# Mutating a nanobody against a DUF4406 protein

The target is a DUF4406 domain-containing protein from metagenomes. Its binding site is a helical surface where hydrophobic side chains lie among charged ones.

Target sequence: MRVIYIAGKYRDTTSIDKLNNINHHTRVAYKLLLEGWAVFSPIMNTAHFDDLSQEIIMSNDLEILSRCDAIYVLNNWEDSRGAKMELAVARKLKMEIYYEENIKQAKMLKGGER

Starting nanobody: QVQLQESGGGLEQAGDSLRLSCAASGLTFSNGAMGWFRQAPGKEREFVAYIRFRDGSTYYTNSVKGRFTISRDNAKNTVYLQMNSLKPEDTAVYYCARYLWSGRDTGAELYFYWGQGTQVTVSS

Predicted starting complex, target first:
Amino acid sequence: MRVIYIAGKYRDTTSIDKLNNINHHTRVAYKLLLEGWAVFSPIMNTAHFDDLSQEIIMSNDLEILSRCDAIYVLNNWEDSRGAKMELAVARKLKMEIYYEENIKQAKMLKGGER
Amino acid sequence: QVQLQESGGGLEQAGDSLRLSCAASGLTFSNGAMGWFRQAPGKEREFVAYIRFRDGSTYYTNSVKGRFTISRDNAKNTVYLQMNSLKPEDTAVYYCARYLWSGRDTGAELYFYWGQGTQVTVSS
Repeated sequence: MRVIYIAGKYRDTTSIDKLNNINHHTRVAYKLLLEGWAVFSPIMNTAHFDDLSQEIIMSNDLEILSRCDAIYVLNNWEDSRGAKMELAVARKLKMEIYYEENIKQAKMLKGGER
Repeated sequence: QVQLQESGGGLEQAGDSLRLSCAASGLTFSNGAMGWFRQAPGKEREFVAYIRFRDGSTYYTNSVKGRFTISRDNAKNTVYLQMNSLKPEDTAVYYCARYLWSGRDTGAELYFYWGQGTQVTVSS
């Protein structure tokens, strides 16, 4: 069974936005489990450790990442310094890299009818 | 918050010695590594040396082996670069940088924190 690491935005300025980031990781983790992966989500692992420094969290996450077979990169990764570092490490280790599909254009509709 | 501050740069003559210091704050020297990089005018930043904190192991780029020594003082949260037998080609801005995981790498893109740099100039 191969292990996949989910990389994406996890830190945020409000508790609601942090919760949304956790939910994003959760939905992706669920999908990947159904596809037969063993799944690791760093945000689900350390979400409640708000008093730990970014150095400690990133060091922990990179150790686990280096032991995974693949990285799954969420579509918000460019907004995250941590996700950028994780992707750089994954490239150096020549890990399999998967990108979440990105729907760049929504319909340009006013008023919400249609 | 992590801060790295280099000091000890200056103007030296070829054959002389110089010691650089990198004082770290907001860090613990318990995991990962500290490294030194240098950047000559018009060139890419290049790896010089690192020291791993777990076992004290060191690694040097070939052009400095036998001349430069990296060391640490955990009580002062400081890493040193002793540069002996200086050459004009050692002229550069020297940066210290923090590597957060137990892997071994010399790529600048894998270092998470960086200092502001200190100038070393070696005249012939």

All structures and binding changes here were computed by prediction, and none was measured. Numbering is sequential along each chain, without an antibody scheme.

Initially, CDR3 supplied most of the interface. Its W101 lay against target L62, S66, V89 and L93, L110 against A88, V89 and K92, and F112 against Q54, M58, R81 and M85. Every mutation below was in the nanobody, and each candidate was built from and compared with the best design so far.

## W101Q, S102N, F112L

With W101Q, S102N and F112L, predicted affinity was much lower. Both aromatic rings had covered hydrophobic target residues, and losing them may explain why no reliable binding pose emerged.

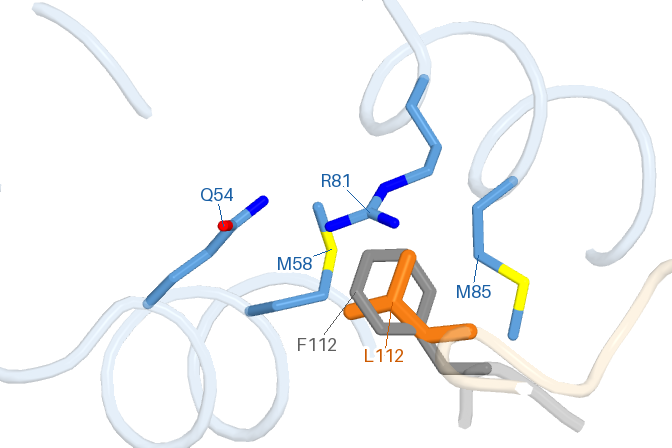
F112L beside target Q54, M58, R81 and M85, with the old side chain gray, the new orange and the target blue. Dashes in these pictures mark polar contacts in a single prediction; the text counts only contacts that most of the models share.

## L27Y, D105W, F112Q

L27Y, D105W and F112Q lowered predicted affinity and left the pose uncertain. Tryptophan could not keep D105's salt bridge to target K92, and polar glutamine probably suited the methionines around position 112 poorly.

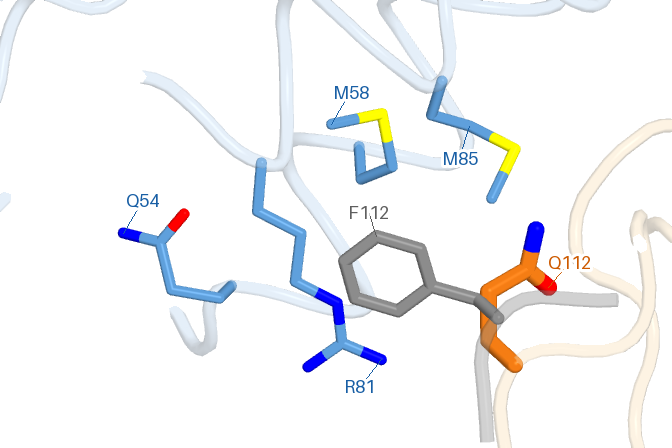
F112Q with target Q54, M58, R81 and M85.

## L100H, S102N, D105R

After L100H, S102N and D105R, the modelled interface deteriorated sharply. L100 had rested against target E55 and S59, and S102 had hydrogen-bonded to E63. Arginine also reversed the charge facing target K92, but without a dependable pose the cause stayed unclear.

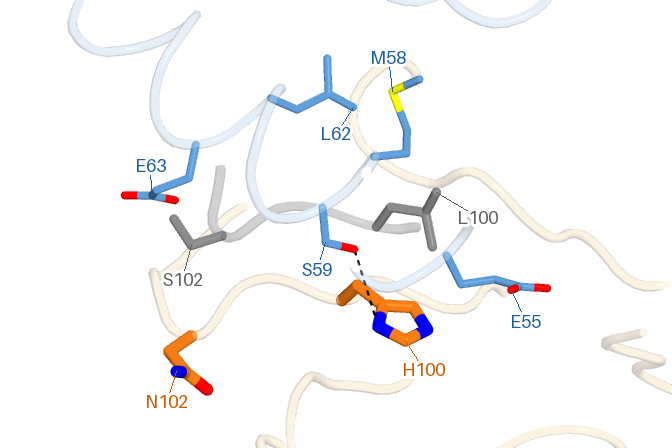
L100H and S102N near target E55, S59 and E63.

## Y99G, S102N, F112W

Y99G, S102N and F112W raised predicted affinity, and all were carried forward. W112 kept the packing against target M58, R81 and M85 and the backbone hydrogen bond to R81, while exchanging Q54 for G82. Glycine has no side chain, so target G82 may leave room for the larger ring.

Binder N102 retained a hydrogen bond to target E63, though not the backbone one, and position 99 still made no steady contact. Binder W101 gained a hydrogen bond to target S66 and packing against K92, while L100 lost its backbone bond to target S59. No single mutation could be credited.

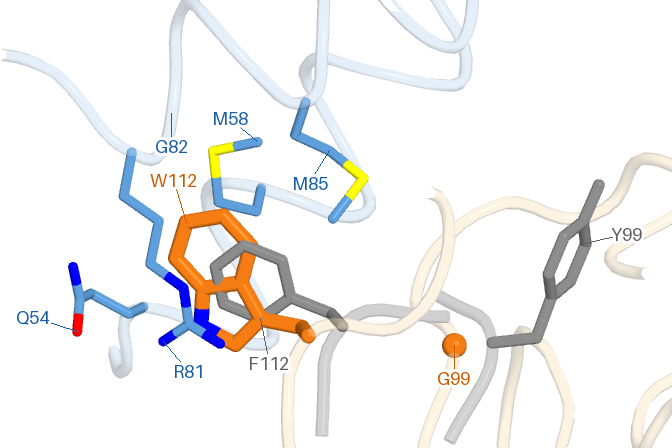
F112W and Y99G with target M58, R81, G82 and M85.

## G26L, T28K, L110P

The candidate carrying G26L, T28K and L110P had far lower predicted affinity and no settled pose. G26 and T28 in CDR1 had only grazed target E55, whereas L110 had covered A88 and V89. Proline may have cost that packing and distorted CDR3.

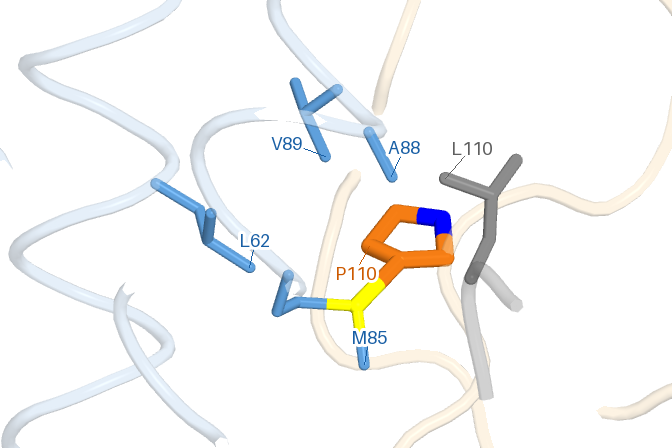
L110P near target M85, A88 and V89.

## G26T, N31K, R98F

G26T, N31K and R98F made the modelled interface much worse, and the nanobody could not be placed reliably. G26 and N31 had been marginal contacts, but R98 had formed a salt bridge with target E55, which phenylalanine cannot make.

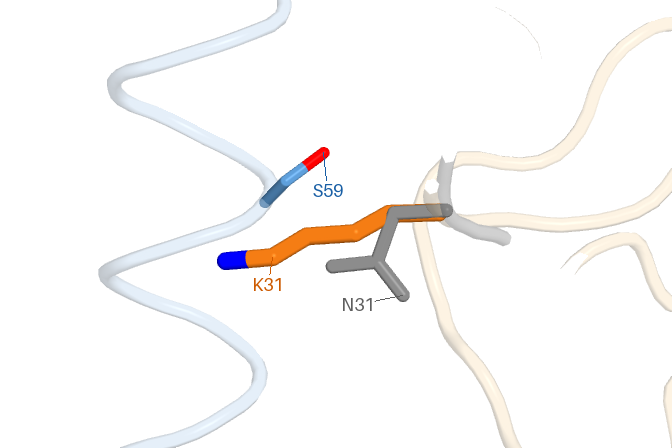
N31K beside target S59.

## W101L, A108E, W112L

With W101L, A108E and W112L, predicted affinity fell steeply and no clear pose remained. A108 had made no steady contact. The smaller leucines probably could not cover the tryptophans' patches, around target L62 and V89 for W101 and around M58 and M85 for W112.

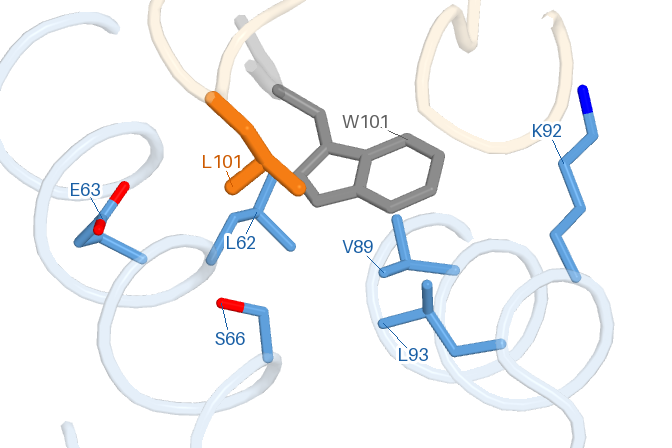
W101L among target L62, S66, V89, K92 and L93.

## L100K, E109D, Y111S

L100K, E109D and Y111S gave much lower predicted affinity and an unresolved pose. L100 had touched target E55 and M58, and lysine may have been costly to bury there. E109 and Y111 had only skimmed the target, although they might have supported the loop.

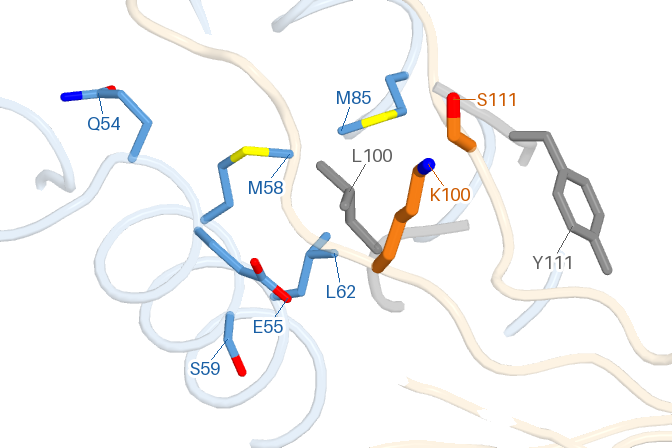
L100K and Y111S with target E55, M58 and M85.

## L27K, E109L, W112D

Under L27K, E109L and W112D, the modelled interface deteriorated badly, leaving no trustworthy pose. L27 and E109 had been peripheral, so the likeliest cause was a small, charged aspartate replacing the ring against target M58 and M85.

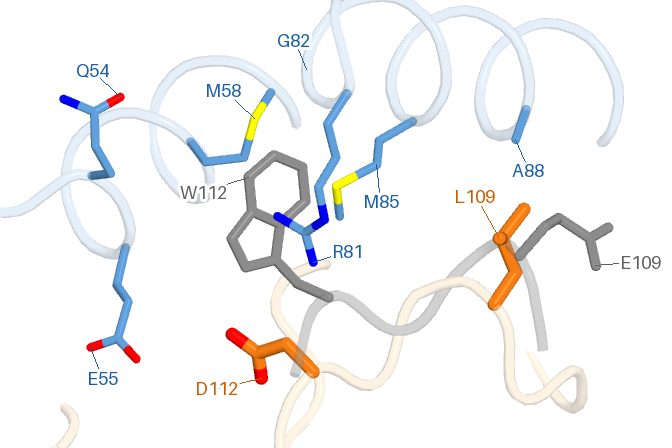
W112D and E109L near target M58, R81, M85 and A88.

## L27Q, Y111T

Pairing L27Q with Y111T left predicted affinity far lower and the placement uncertain. L27 had only brushed target E55, and Y111 target M85, so direct contacts did not explain the loss.

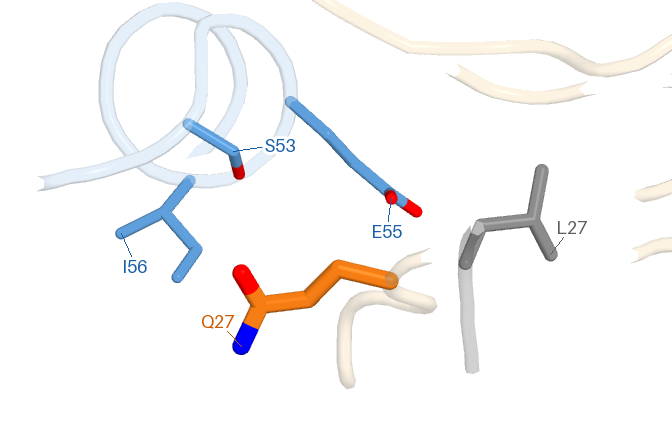
L27Q laid onto the earlier design's pose, near target S53, E55 and I56.

## N31S, L110R, Y113R

N31S, L110R and Y113R greatly weakened predicted binding, with no convincing pose. N31 and Y113 had touched the target lightly. Arginine at 110 probably mattered more, bringing charge to hydrophobic target A88 and V89, near positive K92.

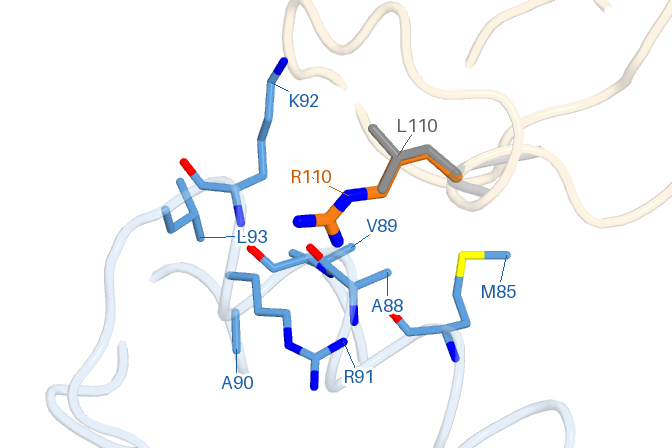
L110R laid onto the earlier design's pose, beside target A88, V89, R91 and K92.

## W101L, Y111W

For W101L with Y111W, predicted affinity was much lower and the pose indeterminate. Leucine could not supply W101's broad ring or its hydrogen bond to target S66. Extra bulk at 111, on the fringe of target M85, may also have hurt.

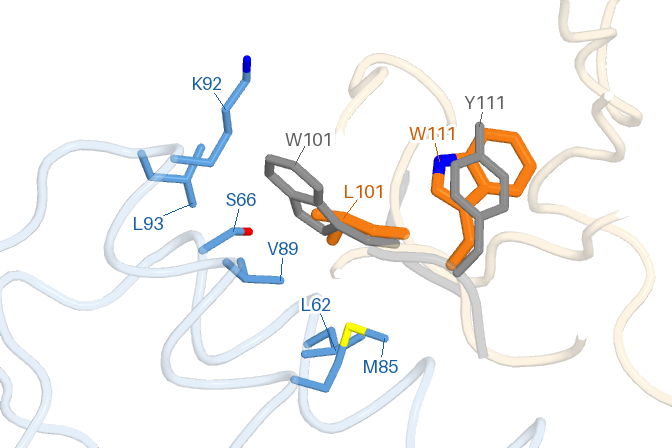
W101L and Y111W with target L62, S66, M85 and V89.

## S30N, D105L

With S30N and D105L, the modelled interface improved greatly, and both mutations joined the best design so far. Neither position contacted the target steadily before or after, since D105's original salt bridge had already gone.

Elsewhere, binder L100 regained its backbone hydrogen bond to target S59, T106 gained a hydrogen bond to target K92, and R104 came near that lysine despite their like charges. The binder's R98 salt bridge to target E55 and N102 hydrogen bond to target E63 were lost. CDR3 may have settled differently, but these mixed changes did not fully explain the gain.

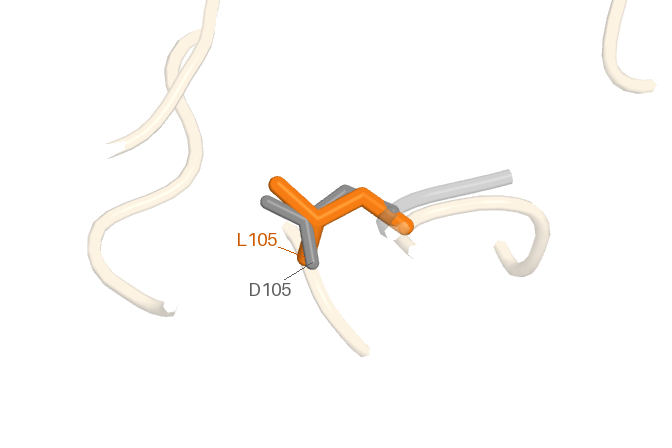
D105L, with no target residue close enough to draw.

## R104K, L110R, Y111L

R104K, L110R and Y111L sharply reduced predicted affinity, and no reliable pose emerged. Lysine preserved the charge at 104, and Y111 had hardly met the target. Losing L110's nonpolar fit against target A88, V89 and K92 was the most plausible cause.

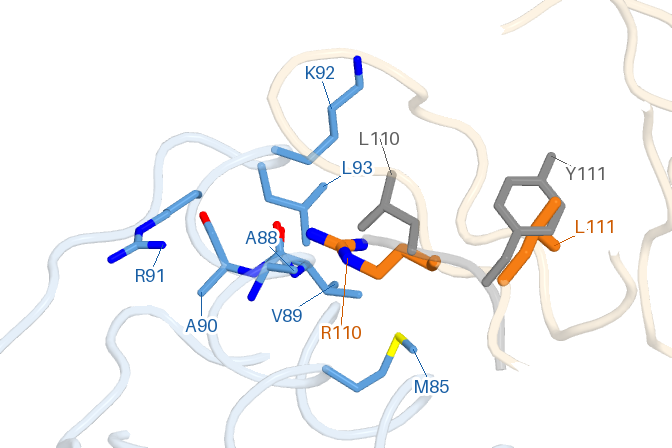
L110R and Y111L laid onto the earlier design's pose, near target M85, A88, V89 and K92.

## N31Y, N102H, T106Y

N31Y, N102H and T106Y left predicted affinity essentially unchanged and were not kept. Y31 traded a hydrogen bond to target S59 for packing against E55, I56 and S59. H102 hydrogen-bonded to target E63, while Y106 lost the bond to target K92, whose close approach to binder R104 also disappeared. Gains and losses apparently balanced.

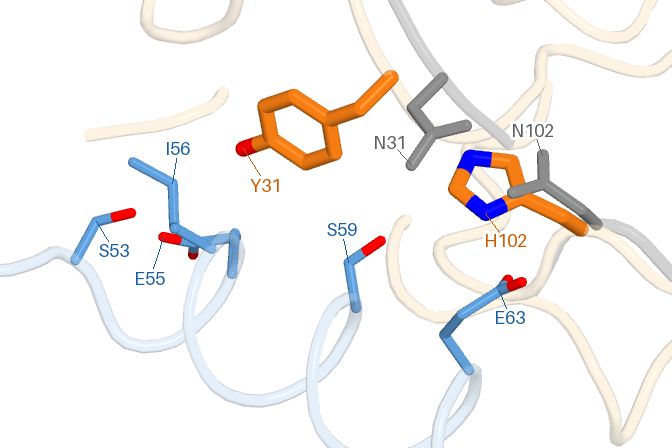
N31Y and N102H with target E55, I56, S59 and E63.

## R104W, Y111N

Following R104W and Y111N, the modelled interface deteriorated severely. W104 removed the like-charge pairing with target K92 but also the packing against it. N111 still only grazed target M85, yet binder W101 lost its bond to target S66 and CDR1 gained contacts with target S53 and E55, suggesting a shifted nanobody.

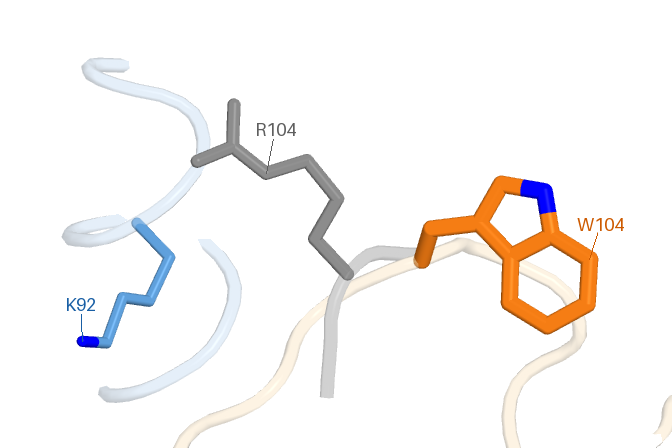
R104W beside target K92.

## N31T, E109V, W112K

N31T, E109V and W112K resulted in lower predicted affinity. T31 kept the hydrogen bond to target S59, and position 109 moved from target A88 to K84. K112 held the backbone bond to target R81 but lay against Q54 instead of the methionine patch, probably the main loss.

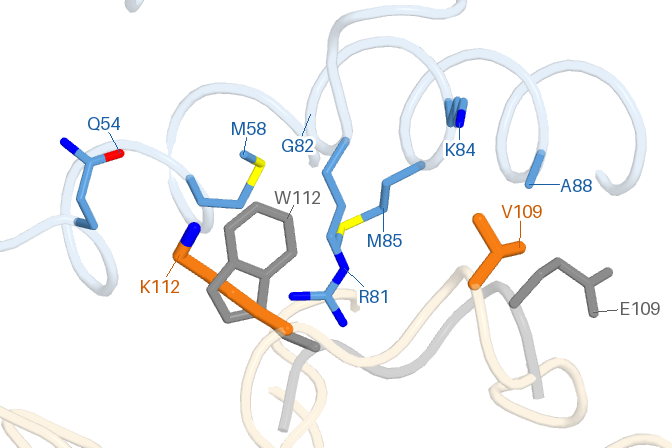
W112K and E109V with target Q54, M58, R81, K84 and M85.

## W101L, W112Y

Combining W101L and W112Y made predicted affinity far lower and the pose doubtful. Tyrosine kept an aromatic ring for target M58 and M85, but both side chains shrank, so lost coverage at either patch could have been responsible.

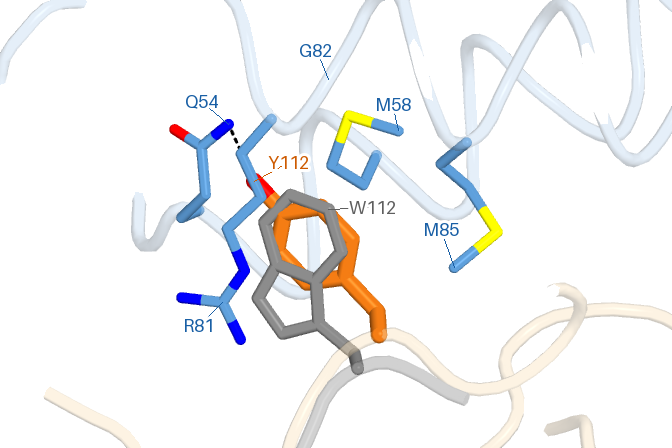
W112Y near target M58, R81, G82 and M85.

## R54S, G99L, W112F

With R54S, G99L and W112F, the modelled interface was much poorer and no firm pose emerged. Neither binder R54, in CDR2, nor G99 had contacted the target steadily. Phenylalanine at 112 had packed against the methionines in the starting design, so lost backbone freedom at 99 may have contributed alongside the smaller ring.

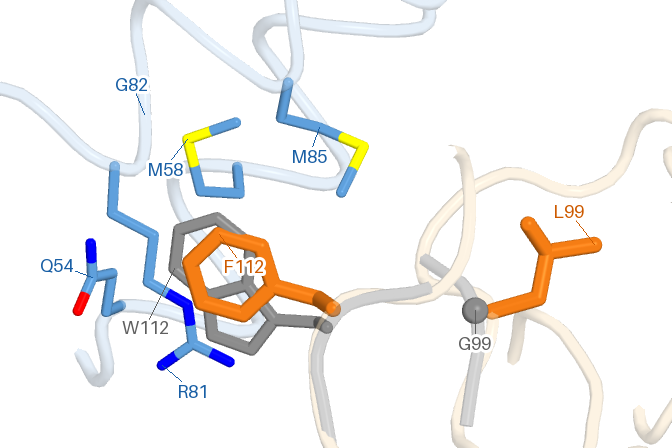
W112F and G99L with target M58, R81, G82 and M85.

## The final design and what the target wants

The best design overall carried S30N, Y99G, S102N, D105L and F112W. Its predicted affinity was much higher than the starting nanobody's, and its interface was modelled with moderate confidence.

Final sequence: QVQLQESGGGLEQAGDSLRLSCAASGLTFNNGAMGWFRQAPGKEREFVAYIRFRDGSTYYTNSVKGRFTISRDNAKNTVYLQMNSLKPEDTAVYYCARGLWNGRLTGAELYWYWGQGTQVTVSS

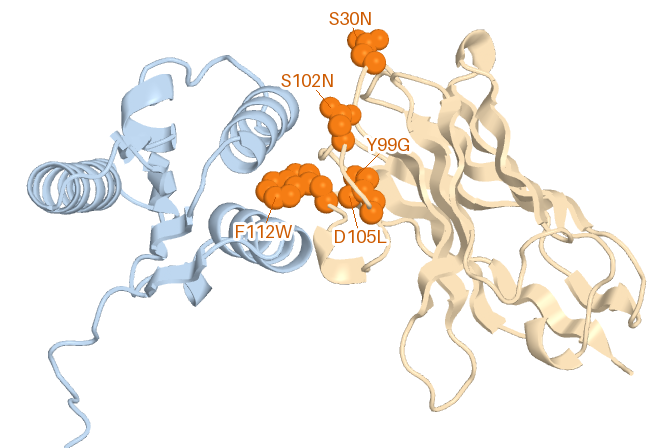
The final complex, with the target pale blue, the binder pale orange and side chains that differ from the start as orange spheres.

The predictions favor a hydrophobic CDR3 surface: tryptophan at 101 against target L62, V89 and L93, tryptophan at 112 over target M58, G82 and M85, and leucines at 100 and 110. Around it, they favor hydrogen bonds from binder N31 and the L100 backbone to target S59, from W101 to S66, from T106 to K92, from the W112 backbone to R81, and from Y113 to E55.

They disfavor shrinking either tryptophan, putting charge at 100, 110 or 112, or placing proline at 110. Residues with little target contact also deserve care: G99 and L105 arrived in improved designs, and every candidate that replaced Y111 fared much worse. Because mutations always came in groups, each of these preferences remains an inference.